Client: Which surface of the target does this binder cover? The target is a Streptomyces 3-oxoacyl-[acyl-carrier protein] reductase, and the design is a 70-residue minibinder.

Target sequence: MVERRWGRIVNIGSVNARAGRTNLVAYSTAKAGLLGLTRSLARELGPYGICVNTVMPGAIQVEAENTLPAQHRARPEDQIKRQCVPRRGRPEDVAALVAFLVGPSASFITGQSVHVDGGWLLH

Starting binder: SLFIFQFRLRGDRPIIIIVDTDGDPDFLEAAEAILEAVARALEEDNSKRDDEEDFDDDDDDDFDFRIFFH

Predicted structure:
């Protein structure tokens, strides 16, 4: 990566899952750590043409949930009330941003952290 | 747990995707689904850039996210 003078690093963090468990101290600490890591790596690696960013997914619907008994998961309408986009998130929602960030068109985006969560953690 | 996925897109473009699940099994499931979707999206992008003469699709690239789970 450094020898090639081109690269992309994307961190996918679990901070939103912790925030859903209502522990604000743990959430704030983890968020600050990811931001610091992202910014420090971006600063160090930028001169080598390497972009470093973090993506924080929200509540993502997975295929396995469709086969589990409903009593083992939160009701979808409760999560939708917590976010701005009135639908459940899907893996493809997050993947679209990641694919863009690692592509050639994202060469001026580095040191950034983006929540892909339908507007959940604005509160 | 920290999972590291390394890709090399066409034209020798190295990519690292790092997933930190912190031992959360619910997030692990979502992360696996996200990484599958990422791999699919990167395969489509790679094919468009190549413009269809070459279907040398290297299935090993799609497999990397499973190897790095520890």
């Amino acid at each position: 990566m450094v020898e090639r003078r081109w690269g992309r690093i994307v961190n996918i963090g679990s901070v939103n899952a912790r925030a859903g468990r209502t522990n604000l101290v743990a959430y704030s600490t983890a968020k600050a750590g990811l931001l610091g890591l992202t910014r420090s790596l971006a600063r160090e690696l930028g001169p080598y043409g390497i972009c470093v960013n973090t993506v924080m997914p929200g509540a993502i619907q997975v295929e396995a949930e469709n086969t589990l008994p409903a009593q083992h998961r939160a009701r979808p309408e409760d999560q939708i009330k917590r976010q701005c986009v009135p639908r459940r998130g899907r893996p493809e929602d997050v993947a679209a941003l990641v694919a863009f960030l690692v592509g050639p068109s994202a060469s001026f985006i580095t040191g950034q952290s983006v929540h892909v969560d339908g507007g959940w953690l604005l509160h | 747990s920290l999972f590291i996925f390394q890709f090399r897109l066409r034209g020798d473009r190295p990519i690292i995707i790092i997933v930190d699940t912190d031992g959360d099994p619910d997030f692990l499931e979502a992360a696996e689904a996200i990484l599958e979707a990422v791999a699919r999206a990167l395969e489509e992008d790679n094919s468009k850039r190549d413009d269809e003469e070459d279907f040398d699709d290297d299935d090993d690239d799609d497999f990397d996210f499973r190897i790095f789970f520890h």

Consultant: It covers a strand edge and the helices and loops beside it. The binder's second strand pairs with the backbone of target Arg8, Val10 and Ile12, while its first helix lies against the target helix that includes Pro91 and Ala95. Every structure, gain, loss and tie here is computed rather than measured.

Client: What happens with alanine 33 to methionine, in the binder's helix?

Consultant: Predicted binding is essentially unchanged. Alanine rests on target Pro91, and the longer methionine also reaches Val62, while binder Leu42 picks up target Val102. The added nonpolar contact brings no clear benefit, so the start remains the running best.

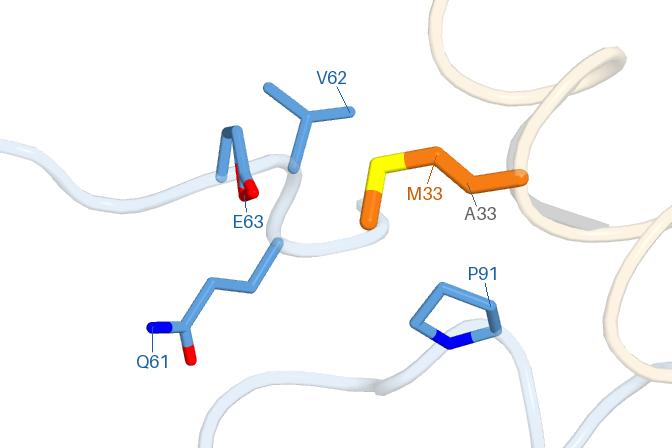
Alanine 33 to methionine, with the old side chain gray, the new one orange, and target residues including Val62 and Pro91 blue. Each close-up shows one of several predicted models, with close polar atoms joined by dashes; some don't hold up in repeat predictions, and the text doesn't count them.

Client: And aspartate 24 to glutamate, in a loop?

Consultant: The calculation has no real preference. Either acid forms a salt bridge with target Arg21, so the loop seems to accommodate the extra length. Aspartate stays.

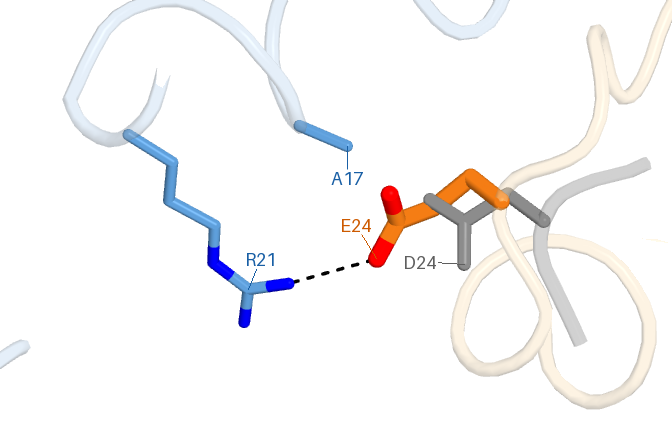
Aspartate 24 to glutamate, near target Ala17 and Arg21.

Client: What about arginine 13 to lysine, on the pairing strand?

Consultant: This candidate comes out about level and is set aside. Both residues lie against target Trp6, probably because each offers a long carbon chain to the ring.

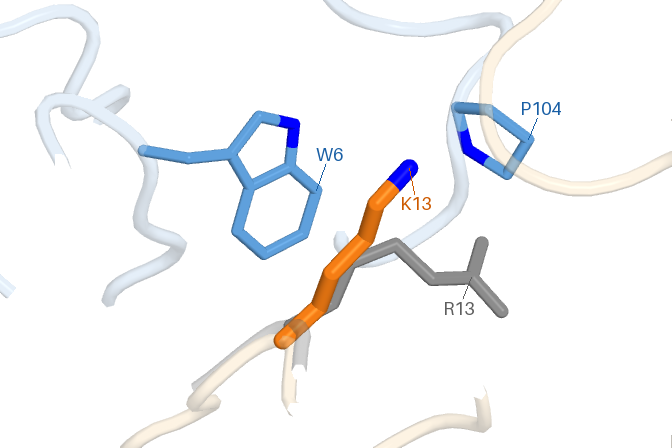
Arginine 13 to lysine, with target Trp6 and Pro104.

Client: Next door, how does proline 14 to aspartate fare?

Consultant: It is expected to make little difference, so proline stays. Aspartate keeps the backbone pairing with target Arg8, adds a salt bridge to Arg4 and hydrogen-bonds to the Met1 backbone. Losses may offset this: the contact with target Trp6 goes, as does binder Asp12's backbone hydrogen bond to Arg4.

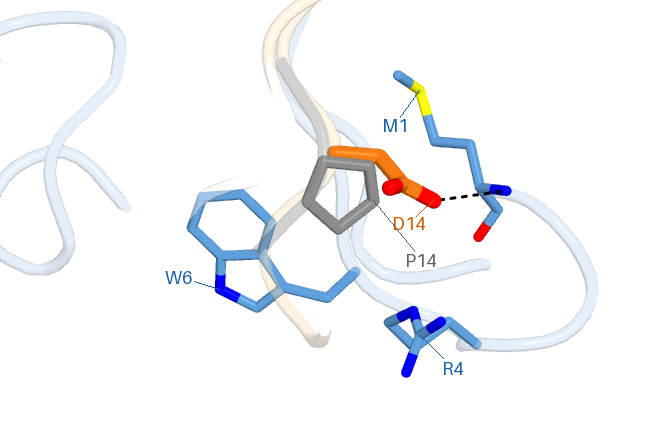
Proline 14 to aspartate, among target Met1, Arg4 and Trp6.

Client: Further along the strand, isoleucine 16 to methionine?

Consultant: Predicted binding stays about the same, and the edit is dropped. Contact with target Met1 disappears, but the hydrogen bonds to Arg8 and Val10 persist, being made by the backbone.

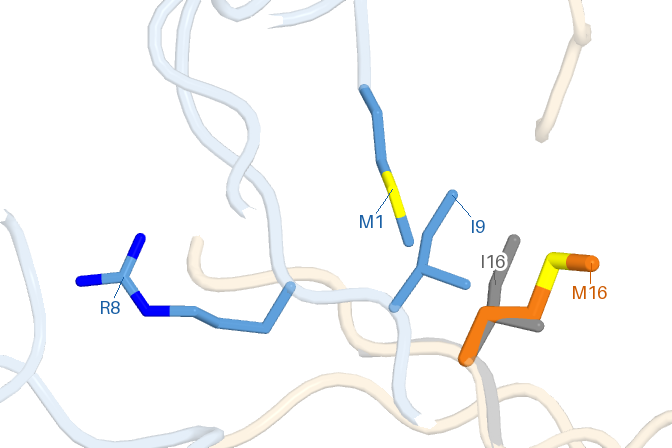
Isoleucine 16 to methionine, beside target Met1, Arg8 and Ile9.

Client: What does leucine 35 to methionine do in the helix?

Consultant: It is predicted to strengthen binding, and this candidate becomes the running best. Both side chains only graze target Ile12, so the contacts do not explain the gain.

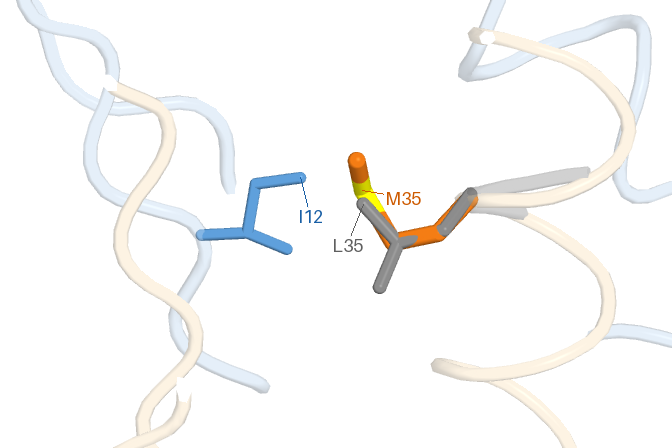
Leucine 35 to methionine, near target Ile12.

Client: Suppose the helix takes both isoleucine 34 to arginine and leucine 42 to valine?

Consultant: The pair is strongly disfavored by the calculation and is discarded. Ile34 sits against target Pro57, Pro91 and Val94, and Leu42 against Ala99, but the edited binder cannot be placed reliably. Burying a charge in that nonpolar patch is a plausible cause, though this candidate cannot separate the edits.

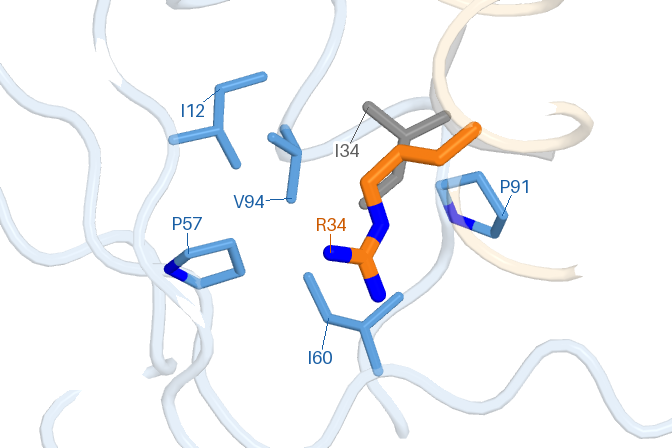
Isoleucine 34 to arginine, with target residues including Pro57, Pro91 and Val94.

Client: How about alanine 33 to glutamate with alanine 37 to isoleucine, a helical turn apart?

Consultant: Together they come out ahead in the prediction, and both enter the running best. Glu33 keeps target Pro91, reaches Val62 and Glu63, and hydrogen-bonds to the Glu63 backbone. Ile37 retains target Pro91 and Glu92 and adds Ala95. Either larger side chain could be filling space that alanine leaves open, so the pair shares the credit.

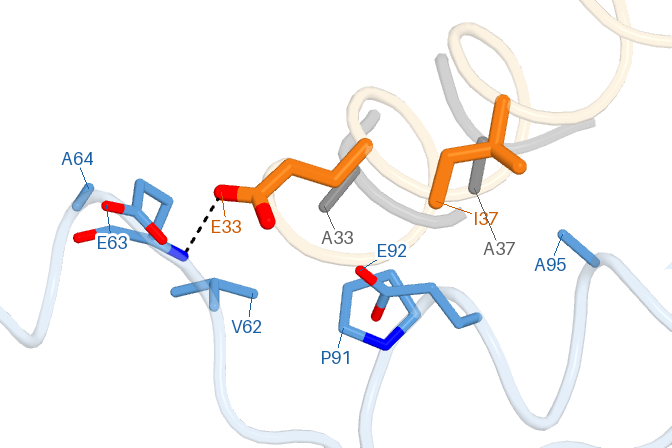
Alanine 33 to glutamate and alanine 37 to isoleucine, with target Val62, Glu63, Pro91, Glu92 and Ala95.

Client: On the strand, isoleucine 15 to alanine with isoleucine 18 to serine?

Consultant: Predicted binding is reduced, and neither is kept. Ala15 still touches target Val102 but loses Trp6. Ser18 preserves the backbone pairing and adds a hydrogen bond to target Asn11, which apparently cannot make up for removing bulky, strand-friendly isoleucines.

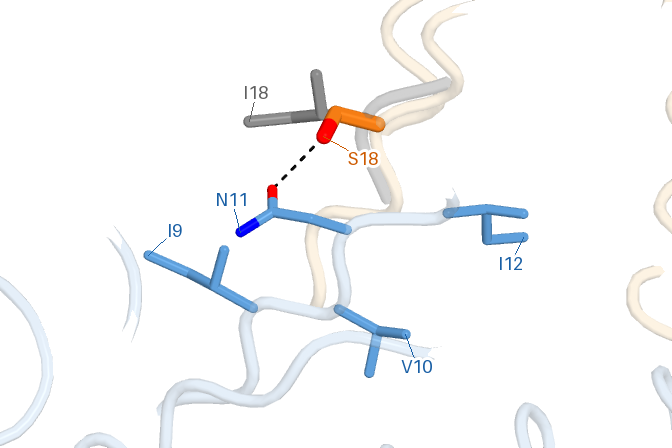
Isoleucine 18 to serine, opposite target Val10, Asn11 and Ile12.

Client: What does leucine 42 to valine do alone?

Consultant: It is expected to hurt, so leucine stays. Either residue just brushes target Val102, leaving no explanation in the contacts. Valine's branching close to the backbone may suit the helix less well.

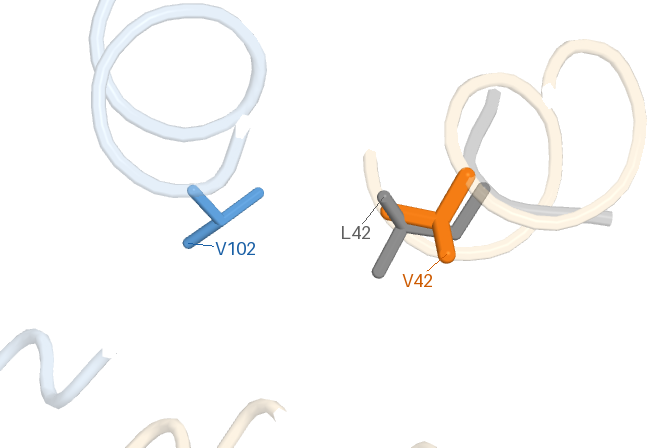
Leucine 42 to valine, near target Val102.

Client: And isoleucine 34 to valine?

Consultant: The prediction is roughly a tie, and isoleucine is retained. Valine meets the same target residues, Pro91, Val94 and Ala95, suggesting that this patch accepts a slightly smaller nonpolar group.

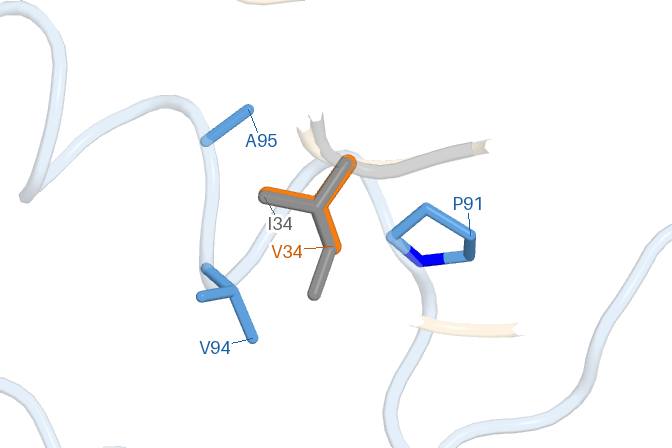
Isoleucine 34 to valine, against target Pro91, Val94 and Ala95.

Client: How does isoleucine 37 to threonine compare?

Consultant: It comes out behind the running best in the prediction and is dropped. Threonine keeps target Glu92 and Ala95 but loses Pro91. Being smaller and more polar, it probably covers this helix face less well.

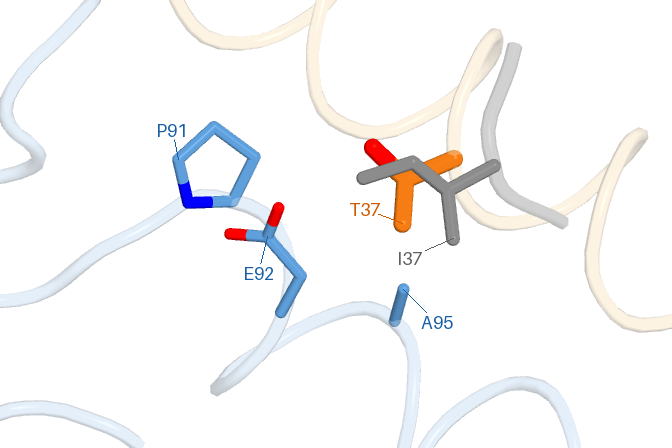
Isoleucine 37 to threonine, facing target Pro91, Glu92 and Ala95.

Client: Back on the strand, what about isoleucine 16 to arginine?

Consultant: Predicted binding is improved, and Arg16 joins the running best. The backbone bonds to target Arg8 and Val10 are the same, and binder Asp20 actually loses its hydrogen bonding to target Ser14. Nothing in these contacts accounts for the improvement.

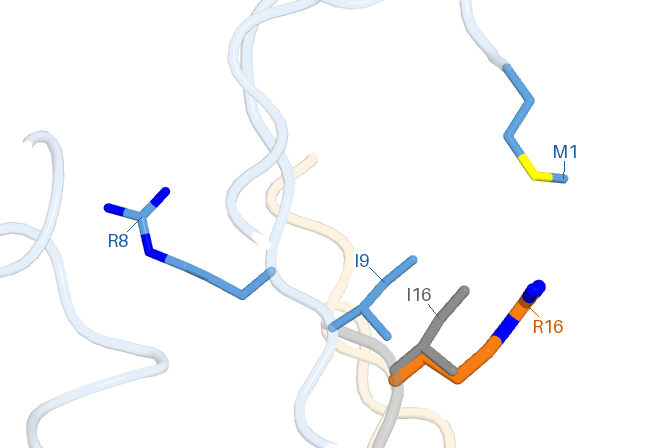
Isoleucine 16 to arginine, beside target Met1, Arg8 and Ile9.

Client: What follows from aspartate 20 to glutamate in the strand, plus aspartate 26 to leucine in the helix?

Consultant: The combination is predicted to weaken binding and is not kept. Glu20 adds backbone pairing with target Ser14, and Leu26 reaches Ala64, Glu65 and Leu68, where aspartate has no lasting partner. However, binder Phe27 loses target Pro57, and binder Glu33 loses Val62 and its bond to Glu63. The new contacts may come at the expense of the helix's existing fit.

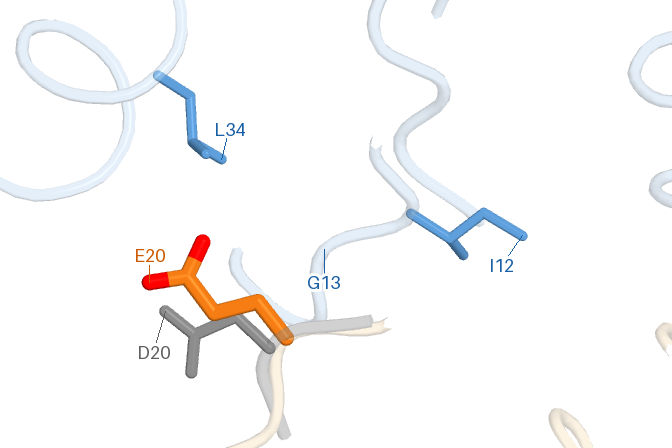
Aspartate 20 to glutamate, with target Ile12, Gly13 and Leu34.

Client: And valine 19 to alanine, in the strand?

Consultant: Predicted binding is sharply reduced, so valine stays. It sits against target Ile12, which alanine hardly reaches. Binder Phe27 gains contact with Ile12, but that seems a poor substitute for nonpolar bulk right beside the paired backbones.

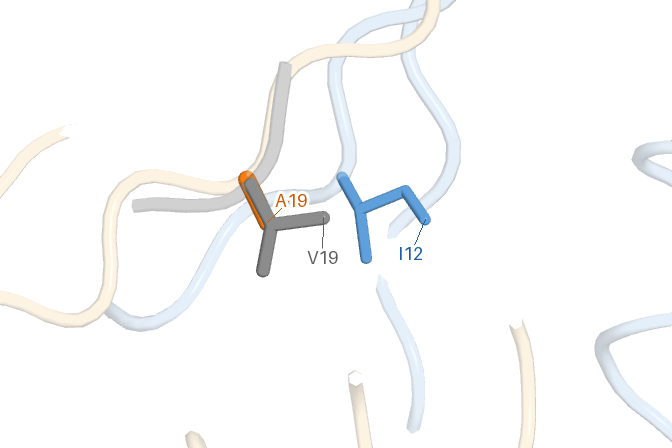
Valine 19 to alanine, next to target Ile12.

Client: What if the helix takes glutamate 33 to alanine, restoring the starting residue?

Consultant: The calculation rates it about equal, and Glu33 remains. Alanine keeps only target Pro91, giving up Val62 and the hydrogen bonds to the Glu63 and Ala64 backbone. Those contacts appear dispensable, which points to Ile37 as the likelier source of the earlier joint gain.

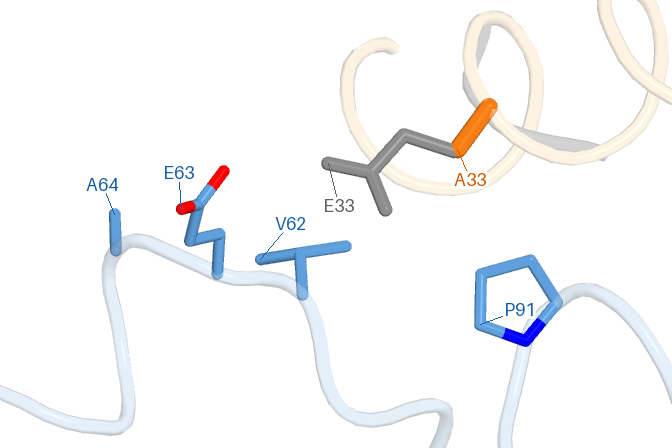
Glutamate 33 to alanine, with target Val62, Glu63, Ala64 and Pro91.

Client: How does aspartate 12 to glycine, at the start of the strand, fare alongside aspartate 26 to leucine?

Consultant: This candidate is disfavored by the calculation, and the running best stands. Glycine gives up the salt bridge to target Arg4. Leu26 gains target Ala64, while binder Glu33 again loses Val62 and its bond to Glu63.

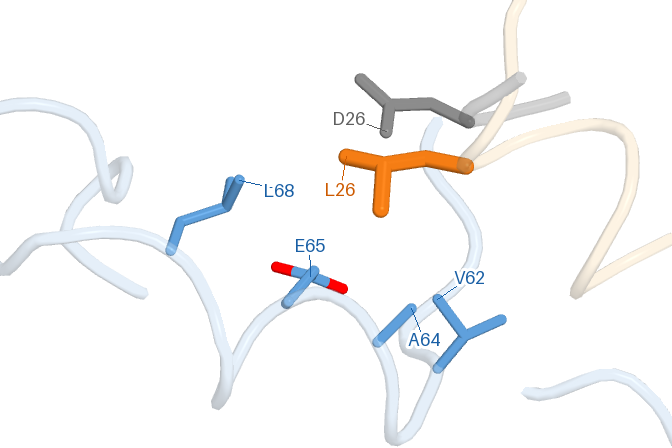
Aspartate 26 to leucine, near target Val62, Ala64, Glu65 and Leu68.

Client: And aspartate 12 to glycine by itself?

Consultant: It is expected to hurt greatly and is rejected. The salt bridge with target Arg4 dwindles to a faint touch, and binder Ile15 loses target Trp6. Glycine removes the charge and may also loosen the strand. Since the drop is milder with Leu26 present, that leucine may partly compensate in this setting.

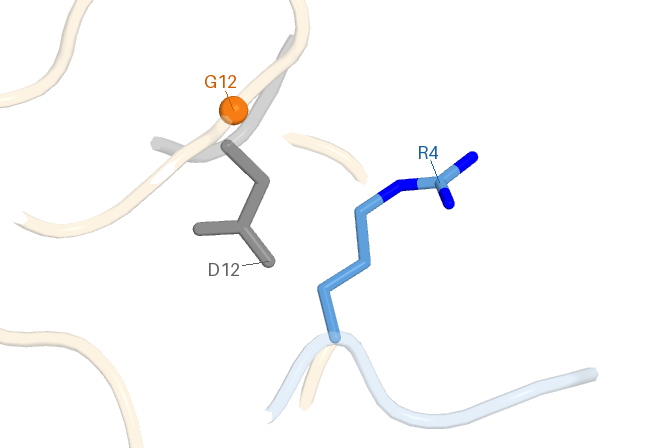
Aspartate 12 to glycine, beside target Arg4.

Client: Which design is best overall?

Consultant: It combines leucine 35 to methionine, alanine 33 to glutamate, alanine 37 to isoleucine and isoleucine 16 to arginine. It comes out far ahead of the start in the prediction, with a confidently modelled interface.

Final binder: SLFIFQFRLRGDRPIRIIVDTDGDPDFLEAAEEIMEIVARALEEDNSKRDDEEDFDDDDDDDFDFRIFFH

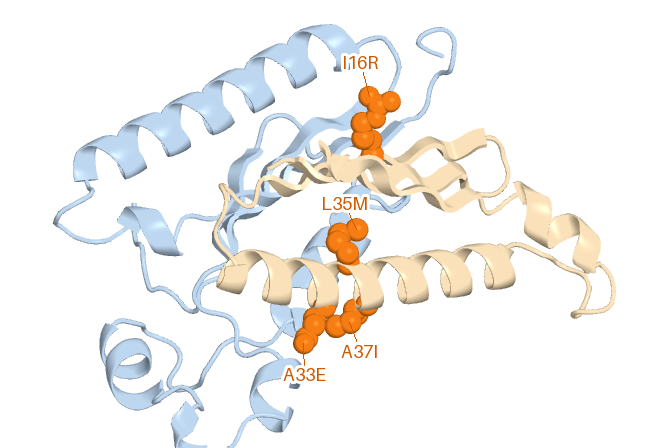
The whole final complex, with the target pale blue, the binder pale orange, and side chains that differ from the start as orange spheres.

Client: So what does this target want from a binder?

Consultant: The predictions favor a strand paired with target Arg8, Val10 and Ile12, supported by an acid at binder position 12 for target Arg4 and valine-sized nonpolar bulk at 19 for target Ile12. On the binder's helix, they favor isoleucine at 37 and either isoleucine or valine at 34, covering the patch around target Pro91 and Ala95. They also prefer binder Arg16, Met35 and Leu42, for reasons the contacts leave open. Positions 13, 14, 24 and 33 tolerate the alternatives tried.

The calculation argues most strongly against glycine at 12, alanine at 19, and arginine at 34 combined with valine at 42. It also disfavors threonine at 37 and trimming the isoleucines at 15 and 18 together. Extra contacts around target Val62 and Ala64 do not reliably improve predicted binding, so preserving the salt bridge to Arg4 and the central nonpolar packing comes first.